C24 was the landmark of this site: a cysteine near the end of a helix in the target, with N23 and V25 beside it and the L26 loop just beyond. The target was a nuclease from Thalassospira, a member of a broad class of enzymes that cut nucleic acids. The binder was a nanobody. Residues in both chains were numbered sequentially from the first one shown, not by an antibody scheme.

All structures and binding effects below were calculated; none was measured.

Target sequence: MNKGVRRSNPEEIIHRSVVQYLNCVLPAGVIFFHPANGGVRSKAEGGIFKALGVKAGTPDLVFILPGGRTAFAEIKGPNGSLSKTQKMFRDDALALGCAWVEVRSIDDMKDALTEWGILQ

Starting nanobody: QVKLQQSGGGLVQPGGSLRLSCAASESLLSFIMSGWYRQAPGNQRELVATIKLNGGKNYADSVKGRFTISRDNAKNTVYLQMNNLEPGDTAVYYCNLQRFDPDYILEDYWGQGTQVTVSS

Predicted starting complex, target first:
Amino acid sequence: MNKGVRRSNPEEIIHRSVVQYLNCVLPAGVIFFHPANGGVRSKAEGGIFKALGVKAGTPDLVFILPGGRTAFAEIKGPNGSLSKTQKMFRDDALALGCAWVEVRSIDDMKDALTEWGILQ
Amino acid sequence: QVKLQQSGGGLVQPGGSLRLSCAASESLLSFIMSGWYRQAPGNQRELVATIKLNGGKNYADSVKGRFTISRDNAKNTVYLQMNNLEPGDTAVYYCNLQRFDPDYILEDYWGQGTQVTVSS
């Protein structure tokens, strides 16, 4: 048990709800996952993760869509903003032809899935 | 406010069939999950079947192969087809719909219940 987490923060609540939503609405043939690179870290831990290929600014959710398309969703709480590394990742992903969205609600995720042609 | 109107049910002999219906006052597409629960006197309410918005179905072990959950999105109605009924299926059956509220809390909406009695 992580004793340093007393209550869920708004971003974590949204993240959990989005995952629950996705598990109920996504059709077969769509893959999504959360890259496990969050949390509080020491300088030593940060160095090890970088050596293993963890990339700063990586979005909370990665989607593999039909046709081999890649999409990303960054989960943000009501007052959250993108960090510099998140903005850099977004710009690089968009330049490569990937989709990228900021998600602050279930409706944001639904709208993204609709735009991607996954929901009607 | 969401209203659920159940119909069907009644008295049937062992081996018989019944179909339960649950009509929602709003589009079923606004709910991520629909389900049927049952409660016999002196017992806790138990899950019978669920259907996710994406069509994924789940059944309690005691009803697998005998019960089928389905929905008609055009009629905003969820069904439970119950075949080969047994006296142990005697209970009040409740339909349930779930969706997220604006605060990311999963909300439950319940029908009024319908009695199913399987007499030996």
């Amino acid at each position: 048990m992580n004793k340093g987490v007393r209550r869920s923060n708004p971003e974590e609540i949204i993240h959990r709800s989005v995952v629950q939503y996705l598990n109920c609405v996504l059709p077969a043939g769509v893959i999504f996952f959360h890259p496990a690179n969050g949390g509080v870290r020491s300088k030593a831990e940060g160095g090890i993760f970088k050596a293993l290929g963890v990339k700063a600014g990586t979005p909370d959710l990665v989607f593999i869509l039909p046709g081999g398309r890649t999409a990303f969703a960054e989960i943000k709480g009501p007052n959250g903003s993108l960090s510099k590394t998140q903005k850099m990742f977004r710009d690089d992903a968009l330049a490569l032809g990937c989709a990228w969205v900021e998600v602050r609600s279930i409706d944001d995720m639904k709208d993204a899935l609709t735009e991607w042609g996954i929901l009607q | 406010q969401v209203k659920l109107q159940q119909s069907g049910g009644g008295l049937v002999q062992p081996g018989g069939s019944l179909r339960l219906s649950c009509a929602a006052s709003e589009s079923l597409l606004s709910f991520i999950m629909s389900g049927w629960y049952r409660q016999a006197p002196g017992n806790q309410r138990e899950l019978v079947a669920t259907i996710k918005l994406n069509g994924g179905k789940n059944y309690a072990d005691s009803v697998k192969g005998r019960f089928t959950i389905s929905r008609d999105n055009a009629k905003n109605t969820v069904y439970l087809q119950m075949n080969n009924l047994e006296p142990g299926d005697t209970a009040v059956y409740y339909c349930n719909l779930q969706r997220f509220d604006p605060d990311y809390i999963l909300e439950d909406y319940w029908g009024q219940g319908t009695q199913v009695t399987v007499s030996s």

In the starting model, the binder's first two loops gathered around C24. I32 packed against Y21 and C24, K52 lay against C24, and L53 and N54 paired with the C24 backbone. The third loop reached another part of the target, where F100 and Y104 met the helix carrying S17, Q20 and Y21, and the R104–I106 stretch. Each mutant was compared with the template, meaning the best design up to that point.

## Mutant 1: K52R

The change was K52→R in the binder's second loop. The old lysine packed against the target's C24.

Once R52 was adopted, the binder was predicted to bind the target more tightly, and this mutant became the template. R52 kept the C24 contact, and its side chain added a hydrogen bond to the backbone of N23. Arginine probably suited the spot because it stayed positively charged while offering more hydrogen-bonding capacity. Elsewhere, P102 gained backbone pairing with I106 and D107, while Y104 lost its bond to the R104 backbone.

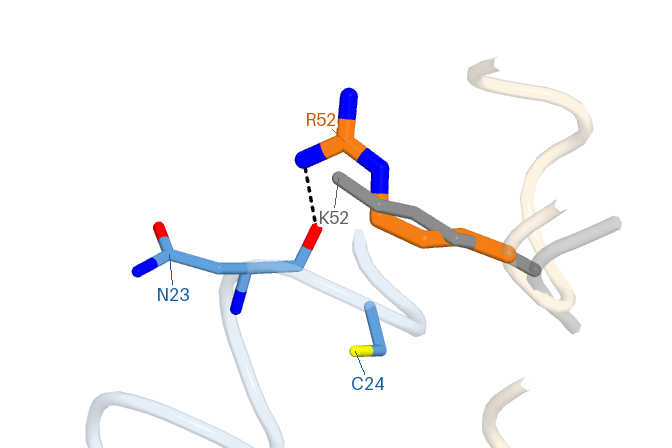
K52→R beside the target's N23 and C24, with the old side chain in gray, the new one in orange and the target in blue. Dashes in these pictures mark polar contacts in a single prediction; the text counts only contacts that most of the models share.

## Mutant 2: D101N

The change was D101→N in the third loop. The aspartate only grazed the target's I106.

So here was the deal with the D101N mutant: it was predicted to bind the target far worse, and the template stayed. The model gave no reliable placement for N101, so no new contacts could be read. The two side chains are close in size, which leaves the lost negative charge as the likeliest factor, though so slight a contact did not explain so large a drop.

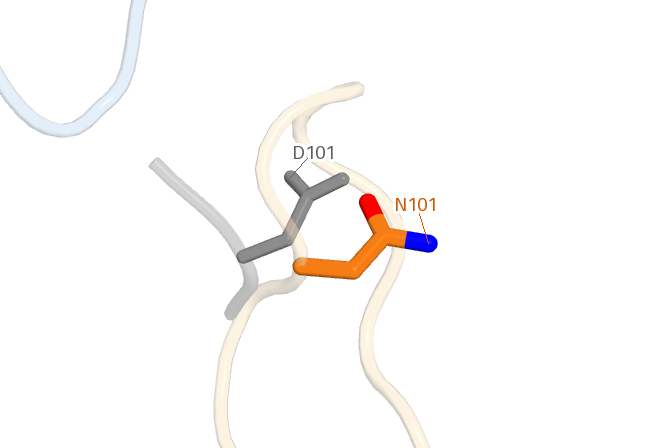
D101→N laid onto the earlier design's pose, with no target residue close enough to be drawn.

## Mutant 3: R52M + N54S + F100L

Three binder positions changed. R52 bonded to the N23 backbone and packed against C24. N54 paired with the C24 backbone, and its side chain reached the backbones of N23 and L26. F100 packed against S17, Q20, Y21 and I106.

Under R52M + N54S + F100L, predicted binding was far worse, and the template stayed. No trustworthy interface was left to inspect. The set removed a positive charge, a longer polar side chain and an aromatic ring, any of which might have mattered; the blame could not be divided.

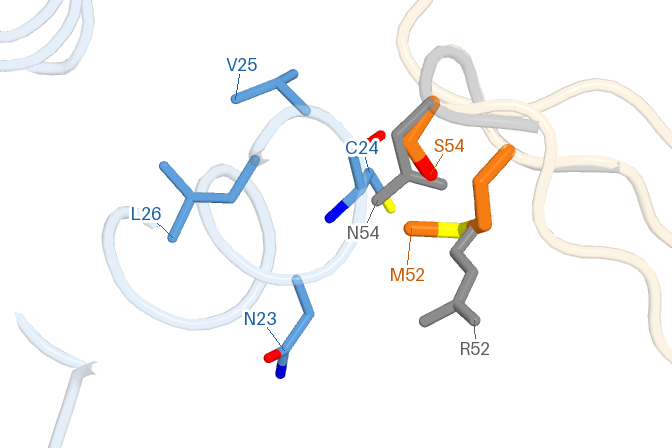
R52→M and N54→S laid onto the earlier pose, near the target's N23, C24, V25 and L26.

## Mutant 4: N54Y + F100S + D103M

N54 and F100 held the contacts just described. D103, also in the third loop, paired backbone to backbone with the target's I106.

Note on N54Y + F100S + D103M: predicted binding went down by a wide margin, and the template stayed. The new side chains could not be placed with confidence. Serine is small and polar where a large aromatic had sat among the helix residues, a plausible part of the loss, but the other two changes could not be cleared.

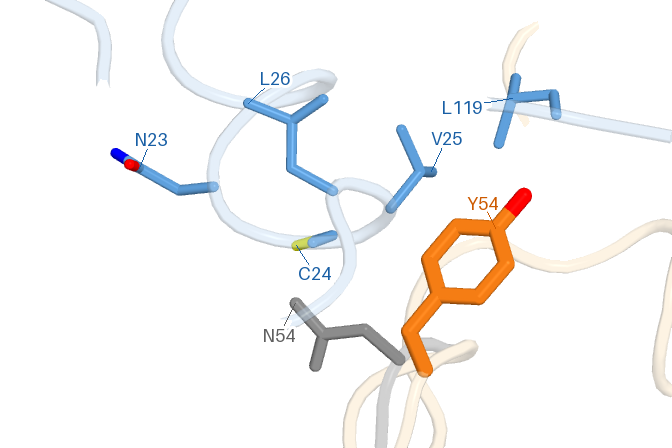
N54→Y laid onto the earlier pose, near the target's N23, C24, V25, L26 and L119.

## Mutant 5: R52Y

Position 52 was changed alone, R52→Y. The arginine bonded to the N23 backbone and packed against C24.

Predicted affinity after R52Y stood far below that of the template, which was kept. The contacts of Y52 could not be read reliably. Tyrosine is bulky and uncharged, so the likely problem was the loss of a long, positively charged side chain beside C24.

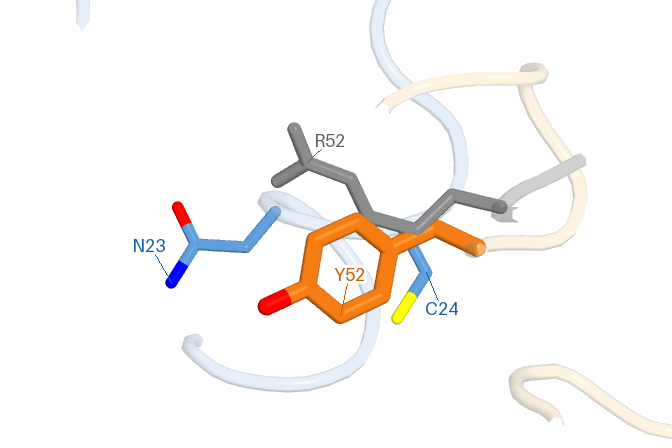
R52→Y beside the target's N23 and C24.

## Mutant 6: L53F

The change was L53→F in the second loop. The leucine's contribution was a backbone-to-backbone hydrogen bond with the target's C24.

Against the target, the L53F mutant was predicted to perform far worse than the template, which was retained. The modelled interface was too uncertain to show what F53 touched. Phenylalanine is also nonpolar, so its larger size was the more likely trouble, perhaps by disturbing the pairing at C24.

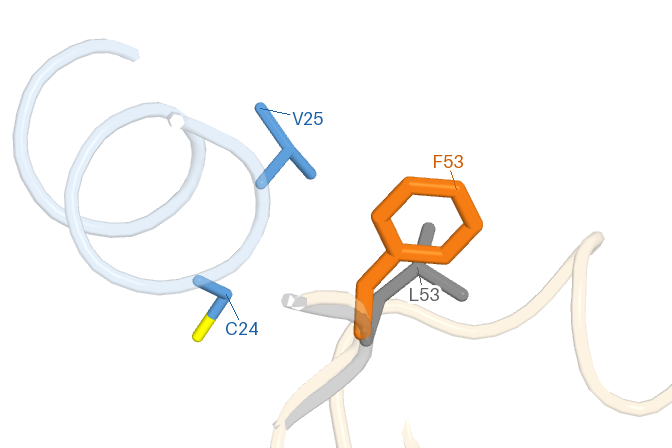
L53→F laid onto the earlier pose, near the target's C24 and V25.

## Mutant 7: I32P + Y104D + L106G

I32, in the first loop, packed against the target's Y21, C24 and V25. Y104 packed against I13 and I14, and its backbone bonded to S17. L106 made only a glancing contact with Q20.

Once I32P + Y104D + L106G was adopted, the binder was predicted to bind the target much more loosely, so the template stayed. No dependable contacts came out of the model. Y104→D put a charge where an aromatic side chain had met two isoleucines, a likely mismatch, though the changes were not separated.

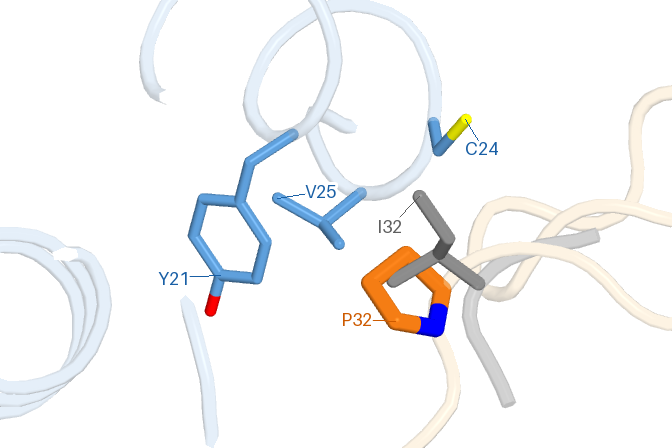
I32→P near the target's Y21, C24 and V25.

## Mutant 8: N58E

The change was N58→E, at the edge of the second loop. The asparagine had no lasting contact with the target.

So here was the deal with the N58E mutant: it was predicted to bind the target better, and it became the template. E58 had no lasting target contact either. The change added a negative charge and some length, but the contacts did not explain the gain.

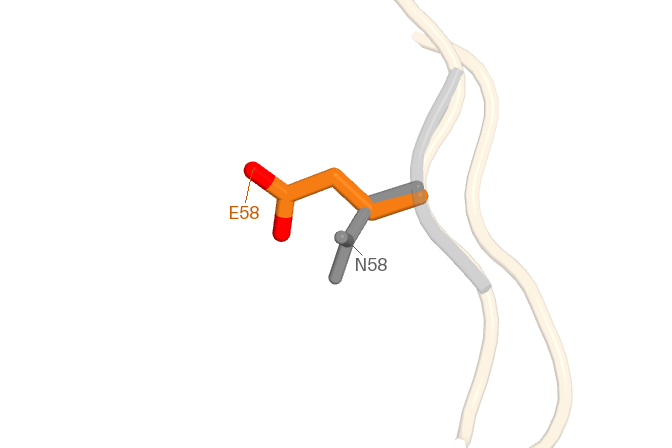
N58→E, with no target residue close enough to be drawn.

## Mutant 9: F100M

F100→M was tried alone. The phenylalanine packed against the target's S17, Q20, Y21 and I106.

Under F100M, predicted binding was far worse, and the template stayed. M100 had no pose firm enough to interpret. Methionine is nonpolar and fairly large, so greasiness alone apparently did not suffice; the flat aromatic ring was probably what the site missed.

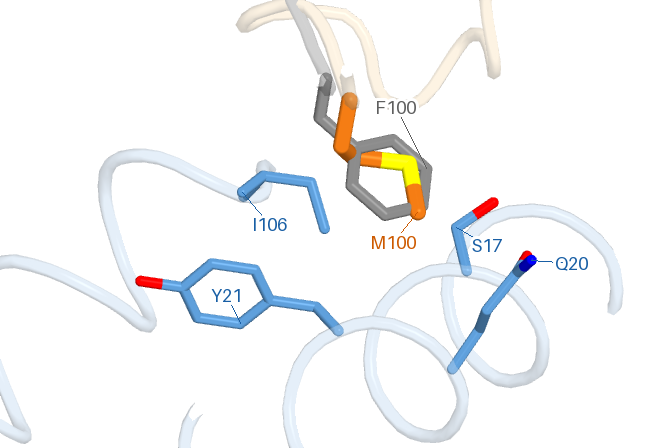
F100→M near the target's S17, Q20, Y21 and I106.

## Mutant 10: F100V + D101N + D103E

All three changes fell in the third loop. F100 packed against the helix residues and I106, D101 skimmed I106, and D103 paired with the I106 backbone.

Note on F100V + D101N + D103E: predicted binding went down sharply, and the template stayed. Again, no new contacts could be trusted. D101N had already been costly alone, and valine is smaller than phenylalanine and not aromatic. Both probably contributed, while the effect of D103E remained unknown.

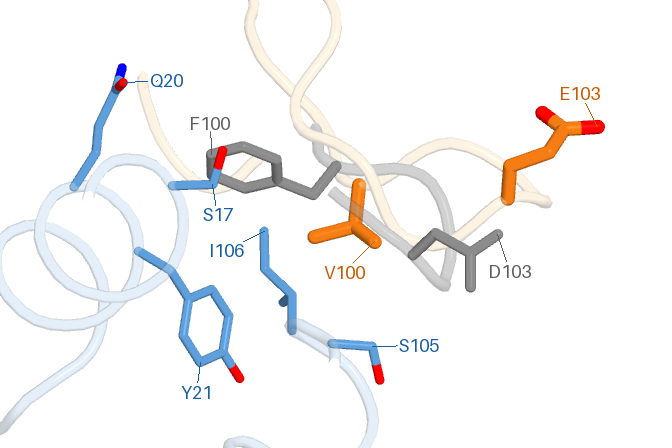
F100→V and D103→E near the target's S17, Q20, Y21, S105 and I106.

## Mutant 11: I32F + F100Q + Y104N

I32 packed against Y21, C24 and V25. F100 covered S17, Q20, Y21 and I106, and Y104 met I13 and I14 while its backbone bonded to S17.

Predicted affinity after I32F + F100Q + Y104N stood far below that of the template, which was kept. The model did not settle on a believable interface. Two aromatic side chains had given way to polar amides against a largely nonpolar surface, a likely cost, with the share due to I32F unresolved.

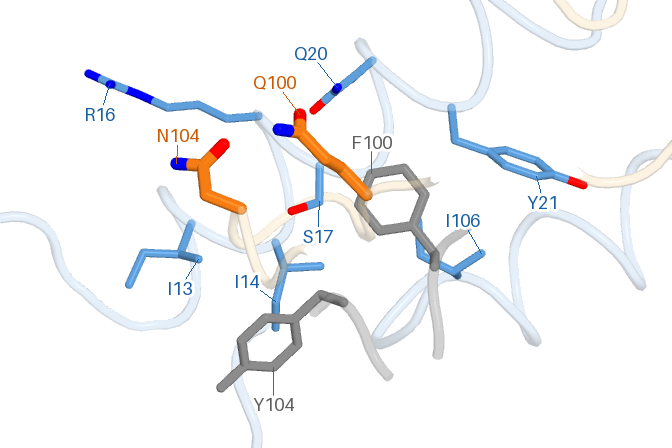
F100→Q and Y104→N laid onto the earlier pose, near the target's I13, I14, R16, S17, Q20, Y21 and I106.

## Mutant 12: F100R + Y104S + L106K

F100 and Y104 had the contacts just listed, and L106 brushed Q20.

Against the target, the F100R + Y104S + L106K mutant was predicted to perform far worse than the template, which stayed in place. None of the new side chains could be located with confidence. The set introduced two positive charges and removed two aromatic rings, a poor match for nonpolar neighbors, but no single change could be blamed.

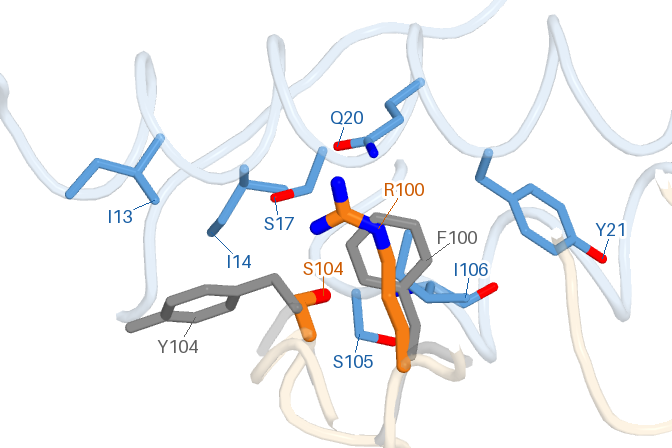
F100→R and Y104→S laid onto the earlier pose, near the target's I13, I14, S17, Q20, Y21, S105 and I106.

## Mutant 13: Y104G

Y104→G was made alone. The tyrosine packed against the target's I13 and I14, and its backbone bonded to S17.

Once G104 was adopted, the binder was predicted to bind the target more loosely, and the template stayed. The backbone bond to S17 survived, but the packing on both isoleucines was gone, as was P102's pairing with I106 and D107. Glycine has no side chain to cover a nonpolar surface, which probably accounted for much of the loss.

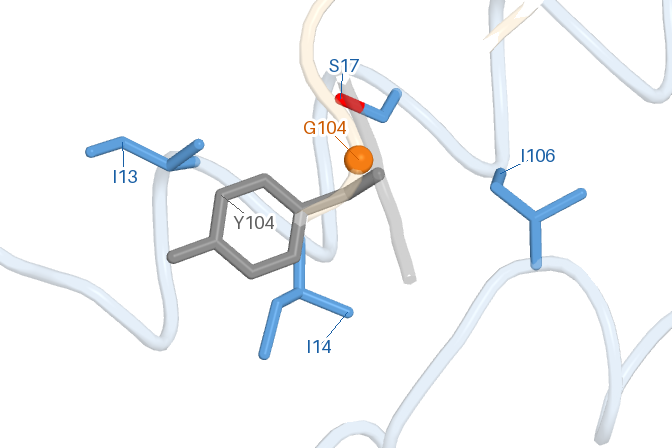
Y104→G near the target's I13, I14, S17 and I106.

## Mutant 14: R52K + Y104W + L106P

R52 bonded to the N23 backbone and packed against C24; R52→K restored the starting lysine. Y104 packed against I13 and I14, with its backbone bonded to S17. L106 barely reached Q20.

So here was the deal with the R52K + Y104W + L106P mutant: it was predicted to bind the target better, and it became the template. K52 kept C24 but lost the N23 bond, and P106 had no lasting contact. W104 packed against I14, S17, V18, Y21, V103, S105, I106 and M109, kept the S17 bond, and bonded through its side chain to the R104 backbone. The larger aromatic surface was the likeliest source of the gain, though the changes came together.

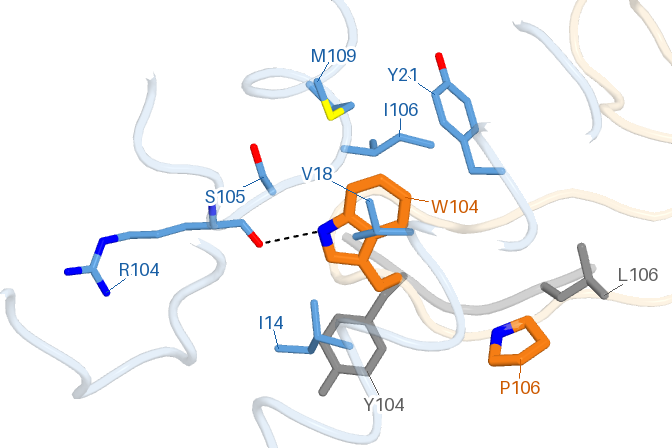
Y104→W and L106→P near the target's I14, V18, Y21, R104, S105, I106 and M109.

## Mutant 15: D101E

The change was D101→E. The aspartate touched the target's I106 only lightly.

Under D101E, predicted binding was worse, and the template stayed. E101 made the same light contact, and N54 even gained packing on L26. The negative charge was kept, so the extra length may have been the problem, but the contacts did not show why.

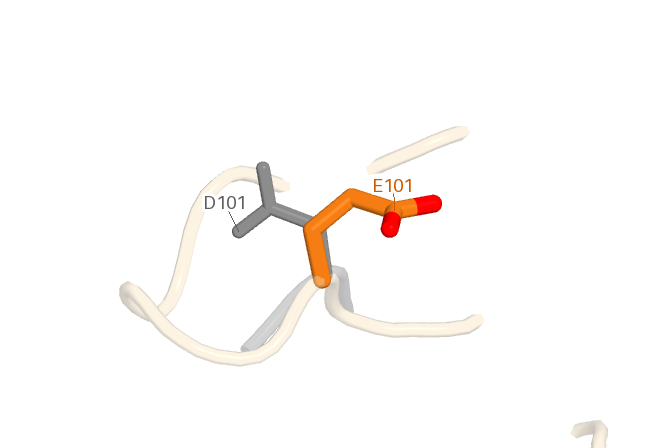
D101→E, with no target residue close enough to be drawn.

## Mutant 16: I32L + K52L + F100N

I32 packed against Y21, C24 and V25, K52 against C24, and F100 against S17, Q20 and Y21.

Note on I32L + K52L + F100N: predicted binding went down, and by a lot, so the template stayed. The resulting interface was too poorly defined to read. Asparagine is polar and lacks a ring, and leucine has no charge; either could have hurt, and the set did not tell them apart.

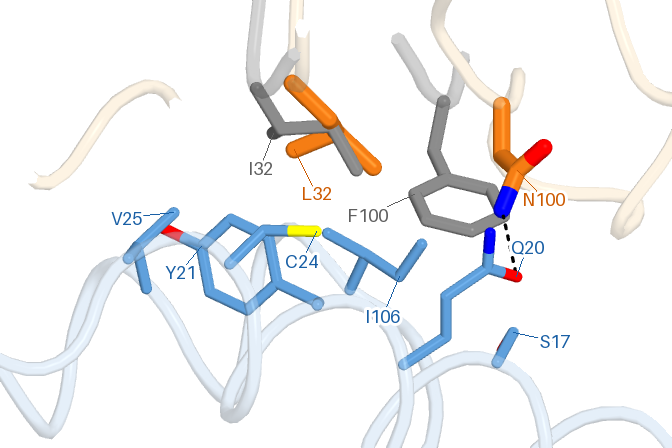
I32→L and F100→N near the target's S17, Q20, Y21, C24, V25 and I106.

## Mutant 17: P102V

The change was P102→V in the third loop. The proline paired backbone to backbone with the target's I106.

Predicted affinity after P102V stood below that of the template, which was kept. V102 held the pairing and also packed against I106, while I32 lost its contact with V25. The added nonpolar contact did not translate into a predicted gain, and the contacts gave no clear reason.

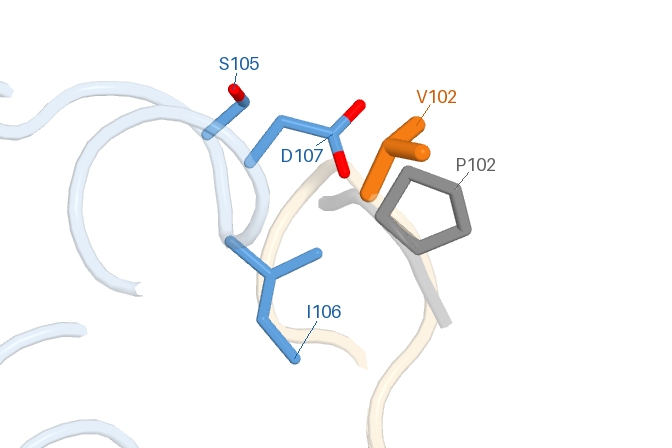
P102→V near the target's S105, I106 and D107.

## Mutant 18: W104T

The change was W104→T. The tryptophan packed broadly from I14 to M109, its backbone bonded to S17, and its side chain bonded to the R104 backbone.

Against the target, the W104T mutant was predicted to perform far worse than the template, which stayed. T104 kept the S17 bond, bonded through its side chain to the I106 backbone and packed on I106, but the rest of the packing vanished. Threonine was probably too small to replace that aromatic surface.

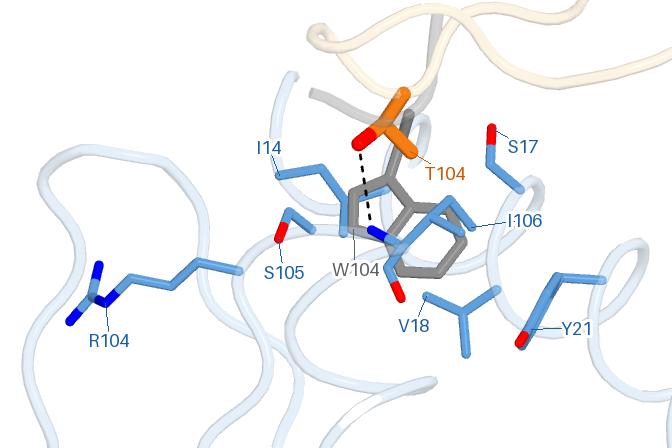
W104→T near the target's I14, S17, V18, Y21, R104, S105 and I106.

## Where the template ended

The best design was mutant 14. It differed from the start by N58E, Y104W and L106P, with K52 back in place, and was predicted to bind far more tightly than the start. Its modelled interface carried moderate confidence.

Final nanobody: QVKLQQSGGGLVQPGGSLRLSCAASESLLSFIMSGWYRQAPGNQRELVATIKLNGGKEYADSVKGRFTISRDNAKNTVYLQMNNLEPGDTAVYYCNLQRFDPDWIPEDYWGQGTQVTVSS

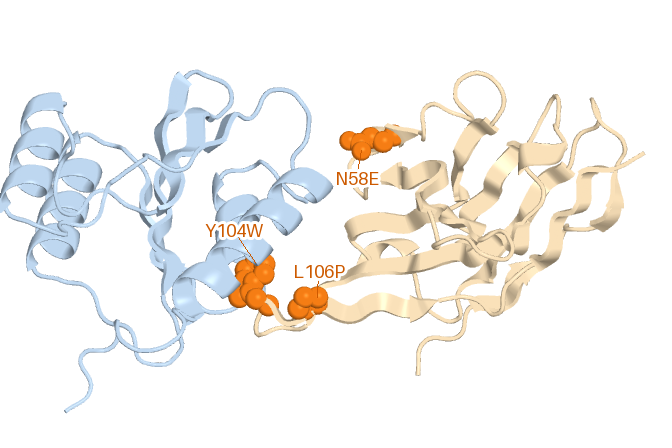
The whole final complex, with the target in pale blue, the binder in pale orange and the side chains changed from the start as orange spheres.

## What this target wants from a binder

The predictions favored a large aromatic side chain at binder position 104, set against the nonpolar patch around I14, V18, Y21, I106 and M109. Tryptophan was in the best design, tyrosine was workable, and glycine and threonine each lost ground alone. At position 100 they favored phenylalanine over S17, Q20 and Y21. Methionine failed alone, and every other replacement failed in company.

Around C24, they favored a long, positively charged residue at position 52. Arginine beat lysine in the starting design, yet lysine sat in the best one, and tyrosine was poor. Leucine at 53 was better than phenylalanine. I32 and N54 looked well suited by their contacts, but their replacements were only tried alongside other changes.

In the third loop, D101 was best left alone, since both N and E cost binding, and P102 was preferred to valine. D103 was never tested alone. Glutamate at 58 helped without a visible contact, and proline at 106 was tolerated in the best design, its own effect unknown.

The things to avoid, as far as these predictions go, were small side chains at 104, loss of the ring at 100, and loss of the positive charge at 52.